# Designing a minibinder against a Clostridium resolvase/invertase-type recombinase domain

The target was the resolvase/invertase-type recombinase catalytic domain-containing protein from Clostridium; enzymes of this family cut and rejoin DNA. The binder was a 63-residue minibinder.

Target sequence: MNIGYIRVSIVEQNESKQVEVLKKYNMDKVFTEKISAKNADRPELKAMIKFAREGDTIYVYSLDRLAKSTKDLLNIVKELQLKGIHLVSYKENMDTSTDIGKLMITMIDAIAEFERINLLERQKEGMAK

Starting binder sequence: MYEKEIAETIEYITRLWNELVEMHRNPKNYSDEEFRDKFFDFAVALIYLVGLIELEIKARAAQ

Predicted starting complex, target first:
């Protein structure tokens, strides 16, 4: 099954571009998230992951429409991988079912670990030792 | 081909890297959230660059 995920914060035109691009993938179902700046909760993302089954493919316009941080992206990608669900991101030409897409997952993992280490160093320095 | 886009993306990644170095050297001037946001931009830009390089390789192989 081909599943689309669309996230917009504001502005009709941003949603229209995502819809236009994703229509080319012949979506069977689309989950749309309209989130205010105050709301970090993503109920449509959660519903989509719960709906999706092994062998399904999720399509997004870009990775920054799917995730809000490197850690968040890694968590989402790992959950999809455990469920056997594929991810395609149009802008980055990412497809987790391909060899290069698997390399991109490894890169996300390494970058998330690098970020984690640097955040811990910043927090230790903030303790004024 | 994608050579122009690759060059522009490398320039963008270089700017992001310089900003991350600034935030690392001056931790009291930037929040953890600002650092995480910039790191995410950097991560996504790296993934985008790999995607562009793959497209360039495929385009060259098709000639």
């Amino acid at each position: 099954m081909n599943i689309g995920y669309i996230r917009v914060s504001i502005v009709e035109q941003n949603e229209s571009k995502q819809v236009e691009v994703l229509k080319k993938y012949n979506m069977d179902k689309v989950f749309t998230e309209k989130i205010s700046a105050k709301n970090a909760d993503r109920p449509e993302l959660k519903a989509m992951i719960k709906f999706a089954r092994e062998g399904d493919t999720i399509y997004v316009y870009s990775l920054d429409r799917l995730a809000k941080s490197t850690k968040d992206l890694l968590n989402i990608v790992k959950e999809l991988q455990l469920k056997g669900i594929h991810l395609v991101s149009y802008k980055e030409n990412m497809d987790t079912s391909t060899d290069i897409g698997k390399l991109m997952i490894t890169m996300i993992d390494a970058i998330a670990e690098f970020e984690r280490i640097n955040l811990l160093e910043r927090q230790k320095e903030g303790m004024a030792k | 081909m994608y050579e122009k886009e690759i060059a522009e993306t490398i320039e963008y990644i270089t700017r992001l890297w310089n900003e991350l170095v600034e935030m690392h050297r001056n931790p009291k001037n930037y929040s953890d959230e600002e650092f995480r946001d910039k790191f995410f931009d950097f991560a996504v830009a790296l993934i985008y660059l790999v995607g562009l390089i793959e497209l360039e390789i495929k385009a060259r192989a098709a000639q």

Every structure and every binding effect described here was computed from structural models; none was measured in a laboratory.

## The site

The modelled site was mostly helical. Its greasy part was built from target residues Leu63, Leu73, Ile100, Met104, Met107, Ile108, Ile111 and Phe114. Beside it lay a more polar stretch containing the target's Asn118, Leu119, Arg122 and Gln123, and loops supplied Lys38, Ala67, Lys68, Ser69, Lys91 and Glu92.

The binder met this surface mainly through its helix 2. Phe40 sat among Asp64, Ala67, Lys68, Ser69, Thr70 and Leu73 of the target, while Ile47 lay against Leu63, Glu92, Met104, Met107 and Ile108. Phe39 covered Ile111, Phe114 and Glu115. Nearer the start of that helix, Asp32 formed a salt bridge with the target's Arg122. Helix 1 and the loop after it added a smaller set of contacts, several of them made by the binder's backbone.

## The face of helix 2 toward Phe114 and Leu119

The first mutant combined p.Phe39Tyr, p.Leu46Ile and p.Leu55Tyr, all on helix 2. In this variant, the modelled bond with the target was weaker than in the running best, which at this point was the starting design. Tyr39 kept its contacts with the target's Phe114 and Glu115 and gained a hydrogen bond to Asn118, but lost Ile111. Ile46 still touched Ile111. Tyr55 added a hydrogen bond to Asn93, as did the unchanged Glu54. The new polar contacts evidently did not compensate, though the three substitutions cannot be separated. The starting design was kept.

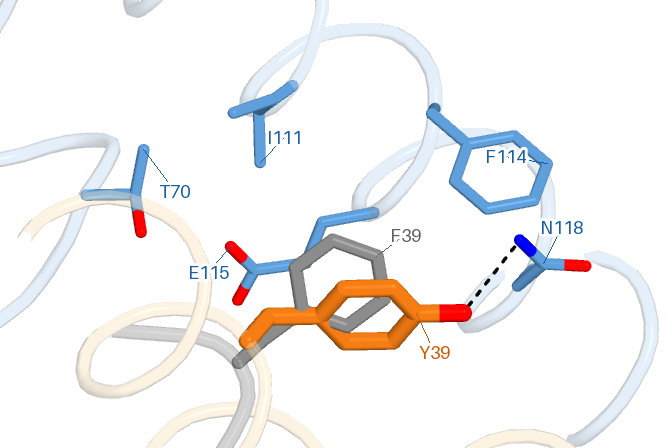
Close-up of p.Phe39Tyr, with the old side chain in gray, the new one in orange and target residues Thr70, Ile111, Phe114, Glu115 and Asn118 in blue. In every panel, a dashed line is a polar contact in that particular model; the discussion ignores those that don't recur across predictions.

The next mutant carried p.Phe35Tyr alone, near the start of helix 2. Affinity was predicted to increase relative to the running best, so Tyr35 was carried forward. Both the old phenylalanine and the new tyrosine rested against the target's Asn118, Leu119 and Arg122. The substitution kept the aromatic ring and added a hydroxyl group, but no new contact accompanied it, so the contacts do not explain the gain.

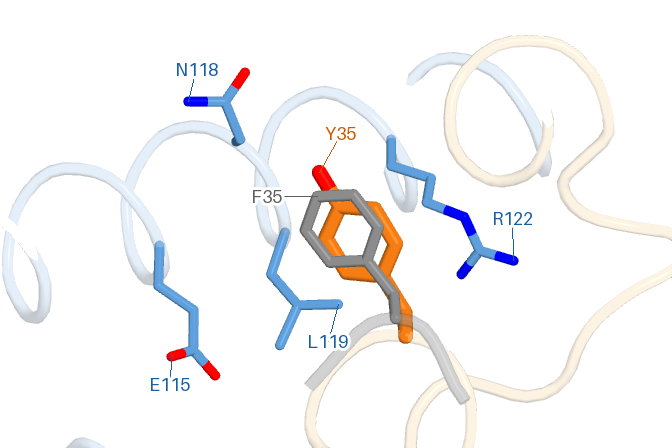
Close-up of p.Phe35Tyr beside target residues Glu115, Asn118, Leu119 and Arg122.

One position along, the mutant was p.Arg36Asn. Had it gone ahead, the running best would have been expected to remain the better binder of the target, and it was retained. Arg36 had lain against the target's Leu119; Asn36 made only marginal contact with Leu119 and Glu115. A likely reason is length: asparagine is much shorter than arginine and covers less of the leucine.

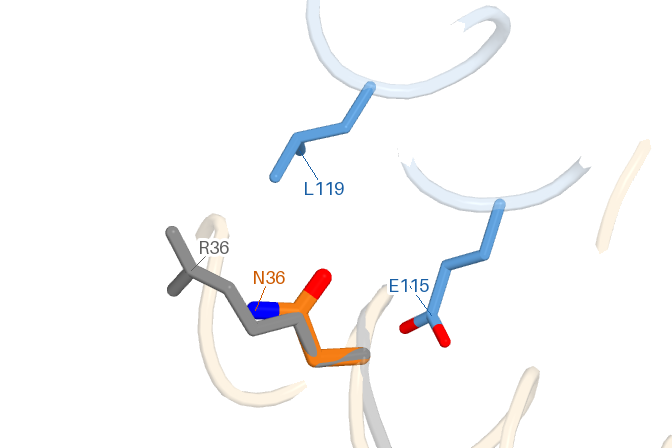
Close-up of p.Arg36Asn beside target residues Glu115 and Leu119.

## Helix 1 and the small residue at position 43

The review then turned to p.Met23Gln, at the end of helix 1. Predicted call: no real change in binding. The running best stayed in place. Residue 23 met the target through its backbone, which hydrogen-bonded to Arg122 both before and after. The side chain had no listed contact of its own, which probably explains why exchanging a greasy one for a polar one mattered little. Elsewhere, Tyr35 lost its contact with Asn118.

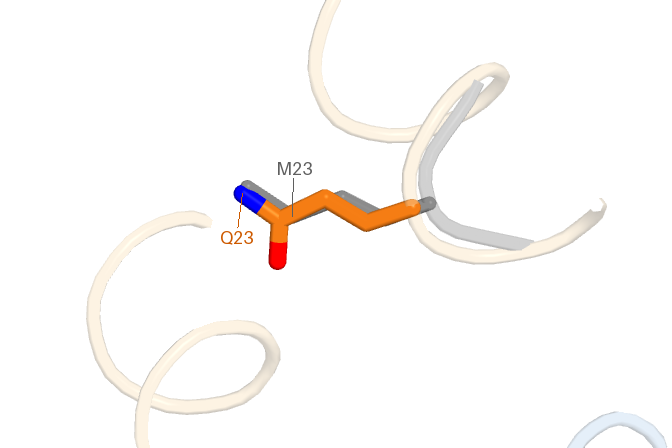
Close-up of p.Met23Gln, where no target residue is close enough to be drawn.

Next came p.Trp17Leu, also on helix 1, and its effect on binding to the target. Predicted direction: essentially none, and the substitution was not adopted. Trp17 had lain against the target's Phe114, whereas the smaller Leu17 held no lasting contact. Losing this aromatic contact without a predicted penalty suggests that it contributed little to the design.

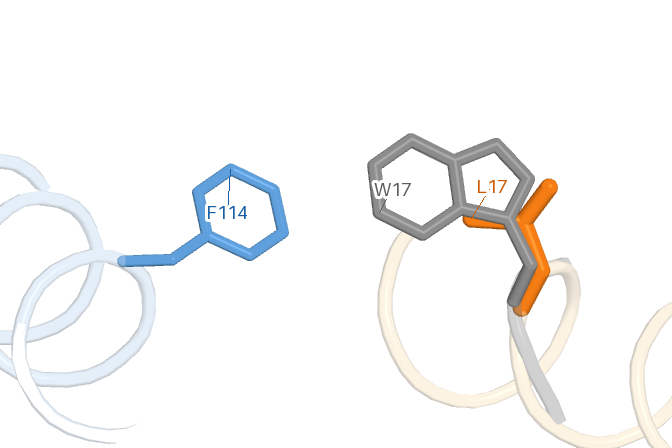
Close-up of p.Trp17Leu beside target residue Phe114.

On helix 2, the mutant was p.Ala43Ser. In this variant, the predicted bond with the target was about as strong as in the running best, which did not change. Ala43 had touched the target's Ile111. Ser43 instead touched Thr70 and formed a hydrogen bond with it. The likely reading is an even trade, with a small polar contact replacing a small greasy one.

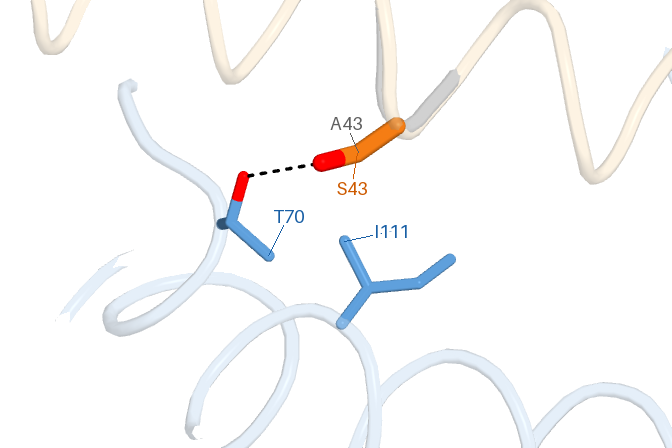
Close-up of p.Ala43Ser beside target residues Thr70 and Ile111.

## The pocket around Lys68 and the loop at Arg122

The following mutant joined p.Asp37Ile, p.Phe40Leu and p.Ile47Leu, all on helix 2. Affinity was predicted to fall far below that of the running best, so none was kept. Ile37 lost the salt bridge that Asp37 had made with the target's Lys38. Leu40 touched only Lys68 and Ser69, where Phe40 had reached six residues. Leu47 kept Met104, Met107 and Ile108 but lost Leu63 and Glu92. Tyr35, Tyr48 and Leu55 each lost a contact too. The damage was broad, and this mutant alone cannot assign it to one substitution.

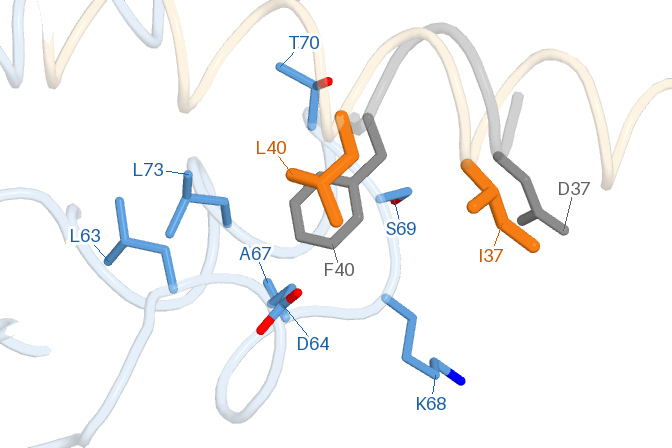
Close-up of p.Phe40Leu and p.Asp37Ile with target residues Leu63, Asp64, Ala67, Lys68, Ser69, Thr70 and Leu73.

In the loop between the helices, the mutant was p.Tyr30Phe. Had it gone ahead, it would have been expected to match the running best, which was left as it was. The backbone at residue 30 hydrogen-bonded to the target's Arg122 with either side chain. The tyrosine hydroxyl had no recorded contact, so removing it plausibly cost nothing.

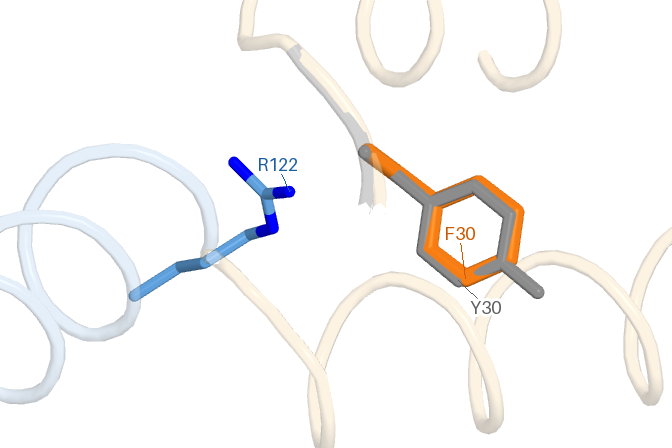
Close-up of p.Tyr30Phe beside target residue Arg122.

Position 40 was then examined alone, as p.Phe40Thr. Predicted call: binding sharply reduced. The running best kept its phenylalanine. Thr40 held on to Ser69, and its side chain hydrogen-bonded to the backbone of Thr70, but contacts with Asp64, Ala67, Lys68 and Leu73 disappeared. Threonine is much smaller than phenylalanine, and one hydrogen bond probably could not repay the lost greasy contact.

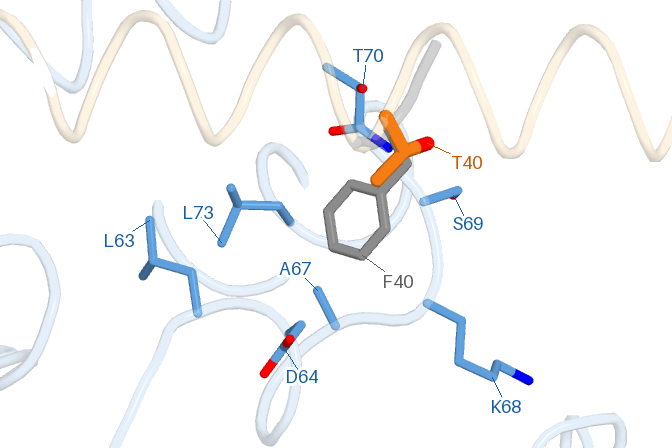
Close-up of p.Phe40Thr with target residues Leu63, Asp64, Ala67, Lys68, Ser69, Thr70 and Leu73.

## The polar and charged margins

Farther along helix 2 came p.Tyr48Asp and its effect on binding to the target. Predicted direction: about level, with no change to the running best. Tyr48 had rested against the target's Lys91 and Glu92. Asp48 formed a salt bridge with Lys91 while still touching Glu92. The opposite charges of aspartate and lysine may have made up for the lost aromatic surface.

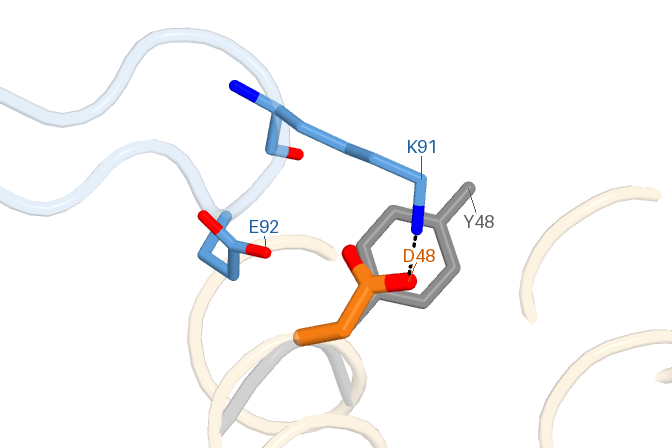
Close-up of p.Tyr48Asp beside target residues Lys91 and Glu92.

At the start of helix 2, the mutant was p.Asp32Glu. In this variant, the modelled bond with the target was about as strong as in the running best, and aspartate was retained. Glu32 still touched the target's Leu119 and hydrogen-bonded to Gln123, but the salt bridge with Arg122 was gone. Tyr35 also lost Asn118. The retained contacts may account for the small effect; the salt bridge, at least, did not appear decisive.

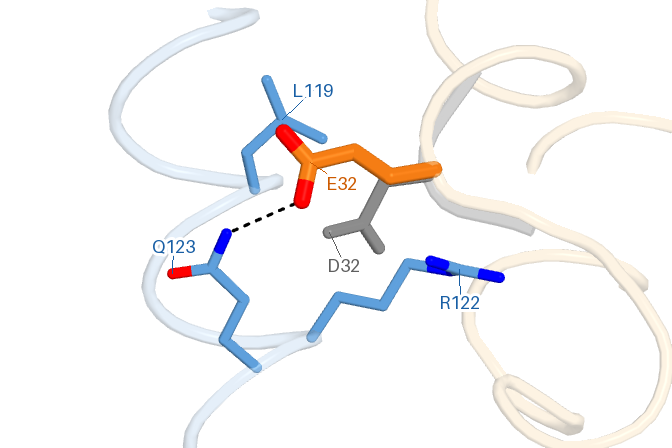
Close-up of p.Asp32Glu beside target residues Leu119, Arg122 and Gln123.

Another mutant combined p.Ser31Glu, p.Tyr35Gln and p.Tyr48Gly. Its affinity was predicted to be close to that of the running best, which was not replaced. Glu31, like Ser31, only grazed the target's Arg122. Gln35 gave up Asn118 and Leu119 but hydrogen-bonded to Arg122, while Gly48 kept only a faint contact with Glu92. Arg36 gained Ser69 and Phe39 gained Asn118, whereas Met23 lost its backbone hydrogen bond to Arg122 and His24 lost contacts with Asn118 and Arg122. Gains and losses may have cancelled, but the individual effects remain unknown.

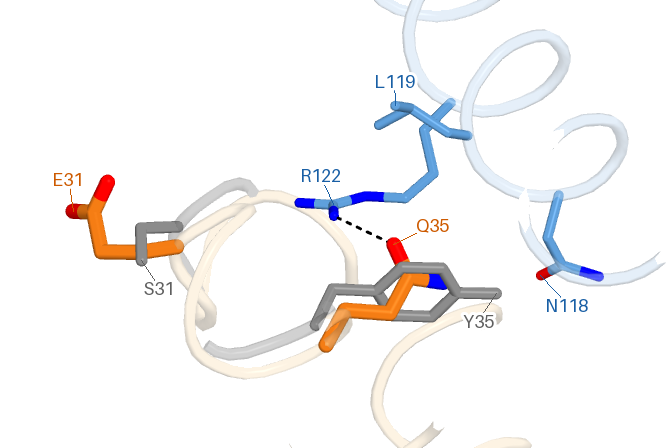
Close-up of p.Tyr35Gln and p.Ser31Glu beside target residues Asn118, Leu119 and Arg122.

## From the loop to the far part of helix 2

The next mutant brought together p.Tyr30Trp, p.Arg36Gln and p.Glu54Asn. Carried forward, it was expected to outperform the running best as a binder of the target, and it became the new running best. Trp30 kept the backbone hydrogen bond to the target's Arg122, Gln36 still covered Leu119, and Asn54 still touched Ile100. Two charged side chains had become neutral and one aromatic had become larger, yet the listed contacts were the same. They do not explain the gain, and none of the three substitutions can claim it alone.

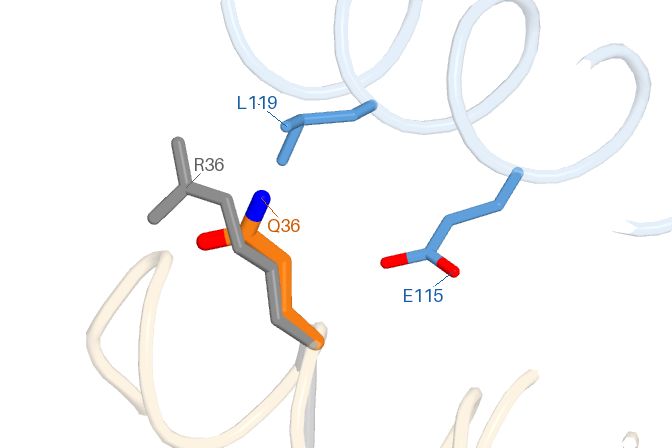
Close-up of p.Arg36Gln beside target residues Glu115 and Leu119.

## The greasy center and its neighbors

In the middle of helix 2, p.Ile47Lys was examined alone. Predicted call: binding drastically reduced. The running best was unchanged. Ile47 had touched the target's Leu63, Glu92, Met104, Met107 and Ile108, whereas the model with Lys47 gave no reliable placement of the binder. A charged lysine probably suits this mostly greasy surface poorly, even with Glu92 nearby.

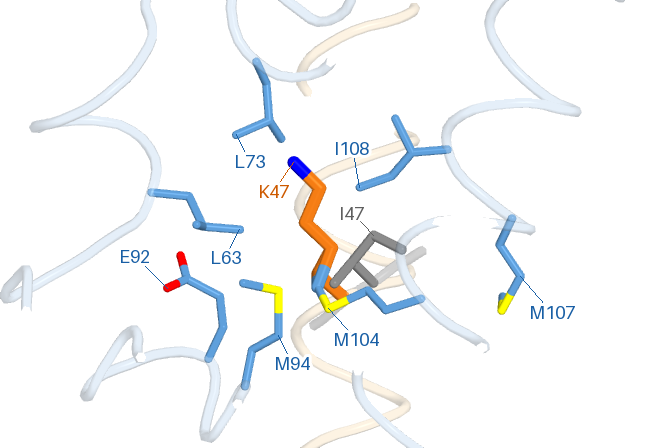
Close-up of p.Ile47Lys with target residues Leu63, Leu73, Glu92, Met94, Met104, Met107 and Ile108.

Then came p.Asp32Glu, p.Gln36Asn and p.Phe39Asp together, and their effect on binding to the target. Predicted direction: steeply downward, so the running best stood. Glu32 moved to Met127 and lost its earlier polar contacts, and Asn36 lost Leu119. Asp39 hydrogen-bonded to Thr70 but gave up Ile111 and Phe114, leaving its negative charge close to the target's Glu115. Met23, His24 and Pro27 also lost contacts. Repulsion between like charges may have contributed, though the three effects cannot be untangled.

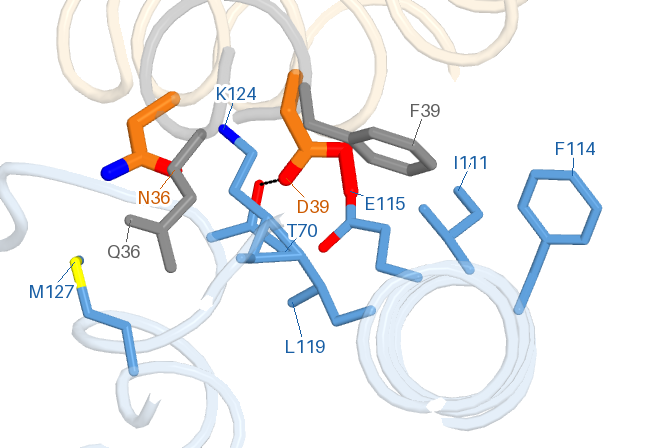
Close-up of p.Phe39Asp and p.Gln36Asn with target residues Thr70, Ile111, Phe114, Glu115, Leu119, Lys124 and Met127.

A further mutant held p.Trp30Glu, p.Phe40Asp and p.Leu46Trp. In this variant, the predicted bond with the target was far weaker than in the running best, which was kept. No trustworthy arrangement emerged for any of the three new side chains, so their contacts cannot be compared with the old ones. A small, charged aspartate in place of Phe40 would be a plausible contributor, but the other two substitutions may also have mattered.

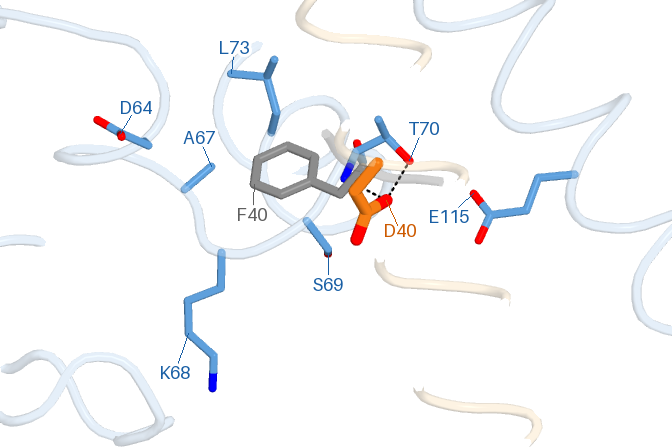
Close-up of p.Phe40Asp with target residues Asp64, Ala67, Lys68, Ser69, Thr70, Leu73 and Glu115.

## The resulting design

The best design overall was the mutant carrying p.Tyr30Trp, p.Arg36Gln and p.Glu54Asn on top of the earlier p.Phe35Tyr. It was predicted to bind better than the starting design, with a confidently modelled interface.

Final binder sequence: MYEKEIAETIEYITRLWNELVEMHRNPKNWSDEEYQDKFFDFAVALIYLVGLINLEIKARAAQ

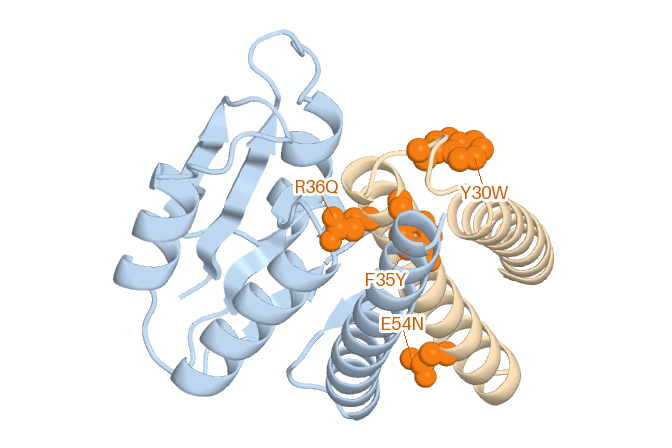
The whole final complex, with the target in pale blue, the binder in pale orange and the side chains that differ from the start shown as orange spheres.

## What this target wants from a binder

The predictions favor a helix that presents large, greasy side chains to the target. Position 40 had the clearest requirement: phenylalanine filled the surface around Lys68, Thr70 and Leu73, and threonine alone was predicted to be far worse. Leucine and aspartate there also appeared in much weaker mutants, but always with other changes. Position 47 favored isoleucine against Leu63, Met104, Met107 and Ile108, and lysine was strongly disfavored. Phenylalanine at position 39 looked valuable beside Ile111 and Phe114, although its replacements were never examined alone.

At position 36, the predictions favored a side chain long enough to cover Leu119. Arginine and glutamine both did so, while asparagine fell short. Tyrosine was favored over phenylalanine at position 35, for reasons the contacts leave open.

Other positions looked more forgiving. Single substitutions at 17, 23, 30, 32, 43 and 48 left predicted binding about level, which makes them reasonable places to adjust other properties. At 23 and 30, the contact with Arg122 came from the backbone, so the path of the chain probably matters more than the side chain.

The main things to avoid are small or charged replacements in the greasy center, and a negative charge facing Glu115. A new hydrogen bond was not, by itself, a dependable substitute for lost greasy contact.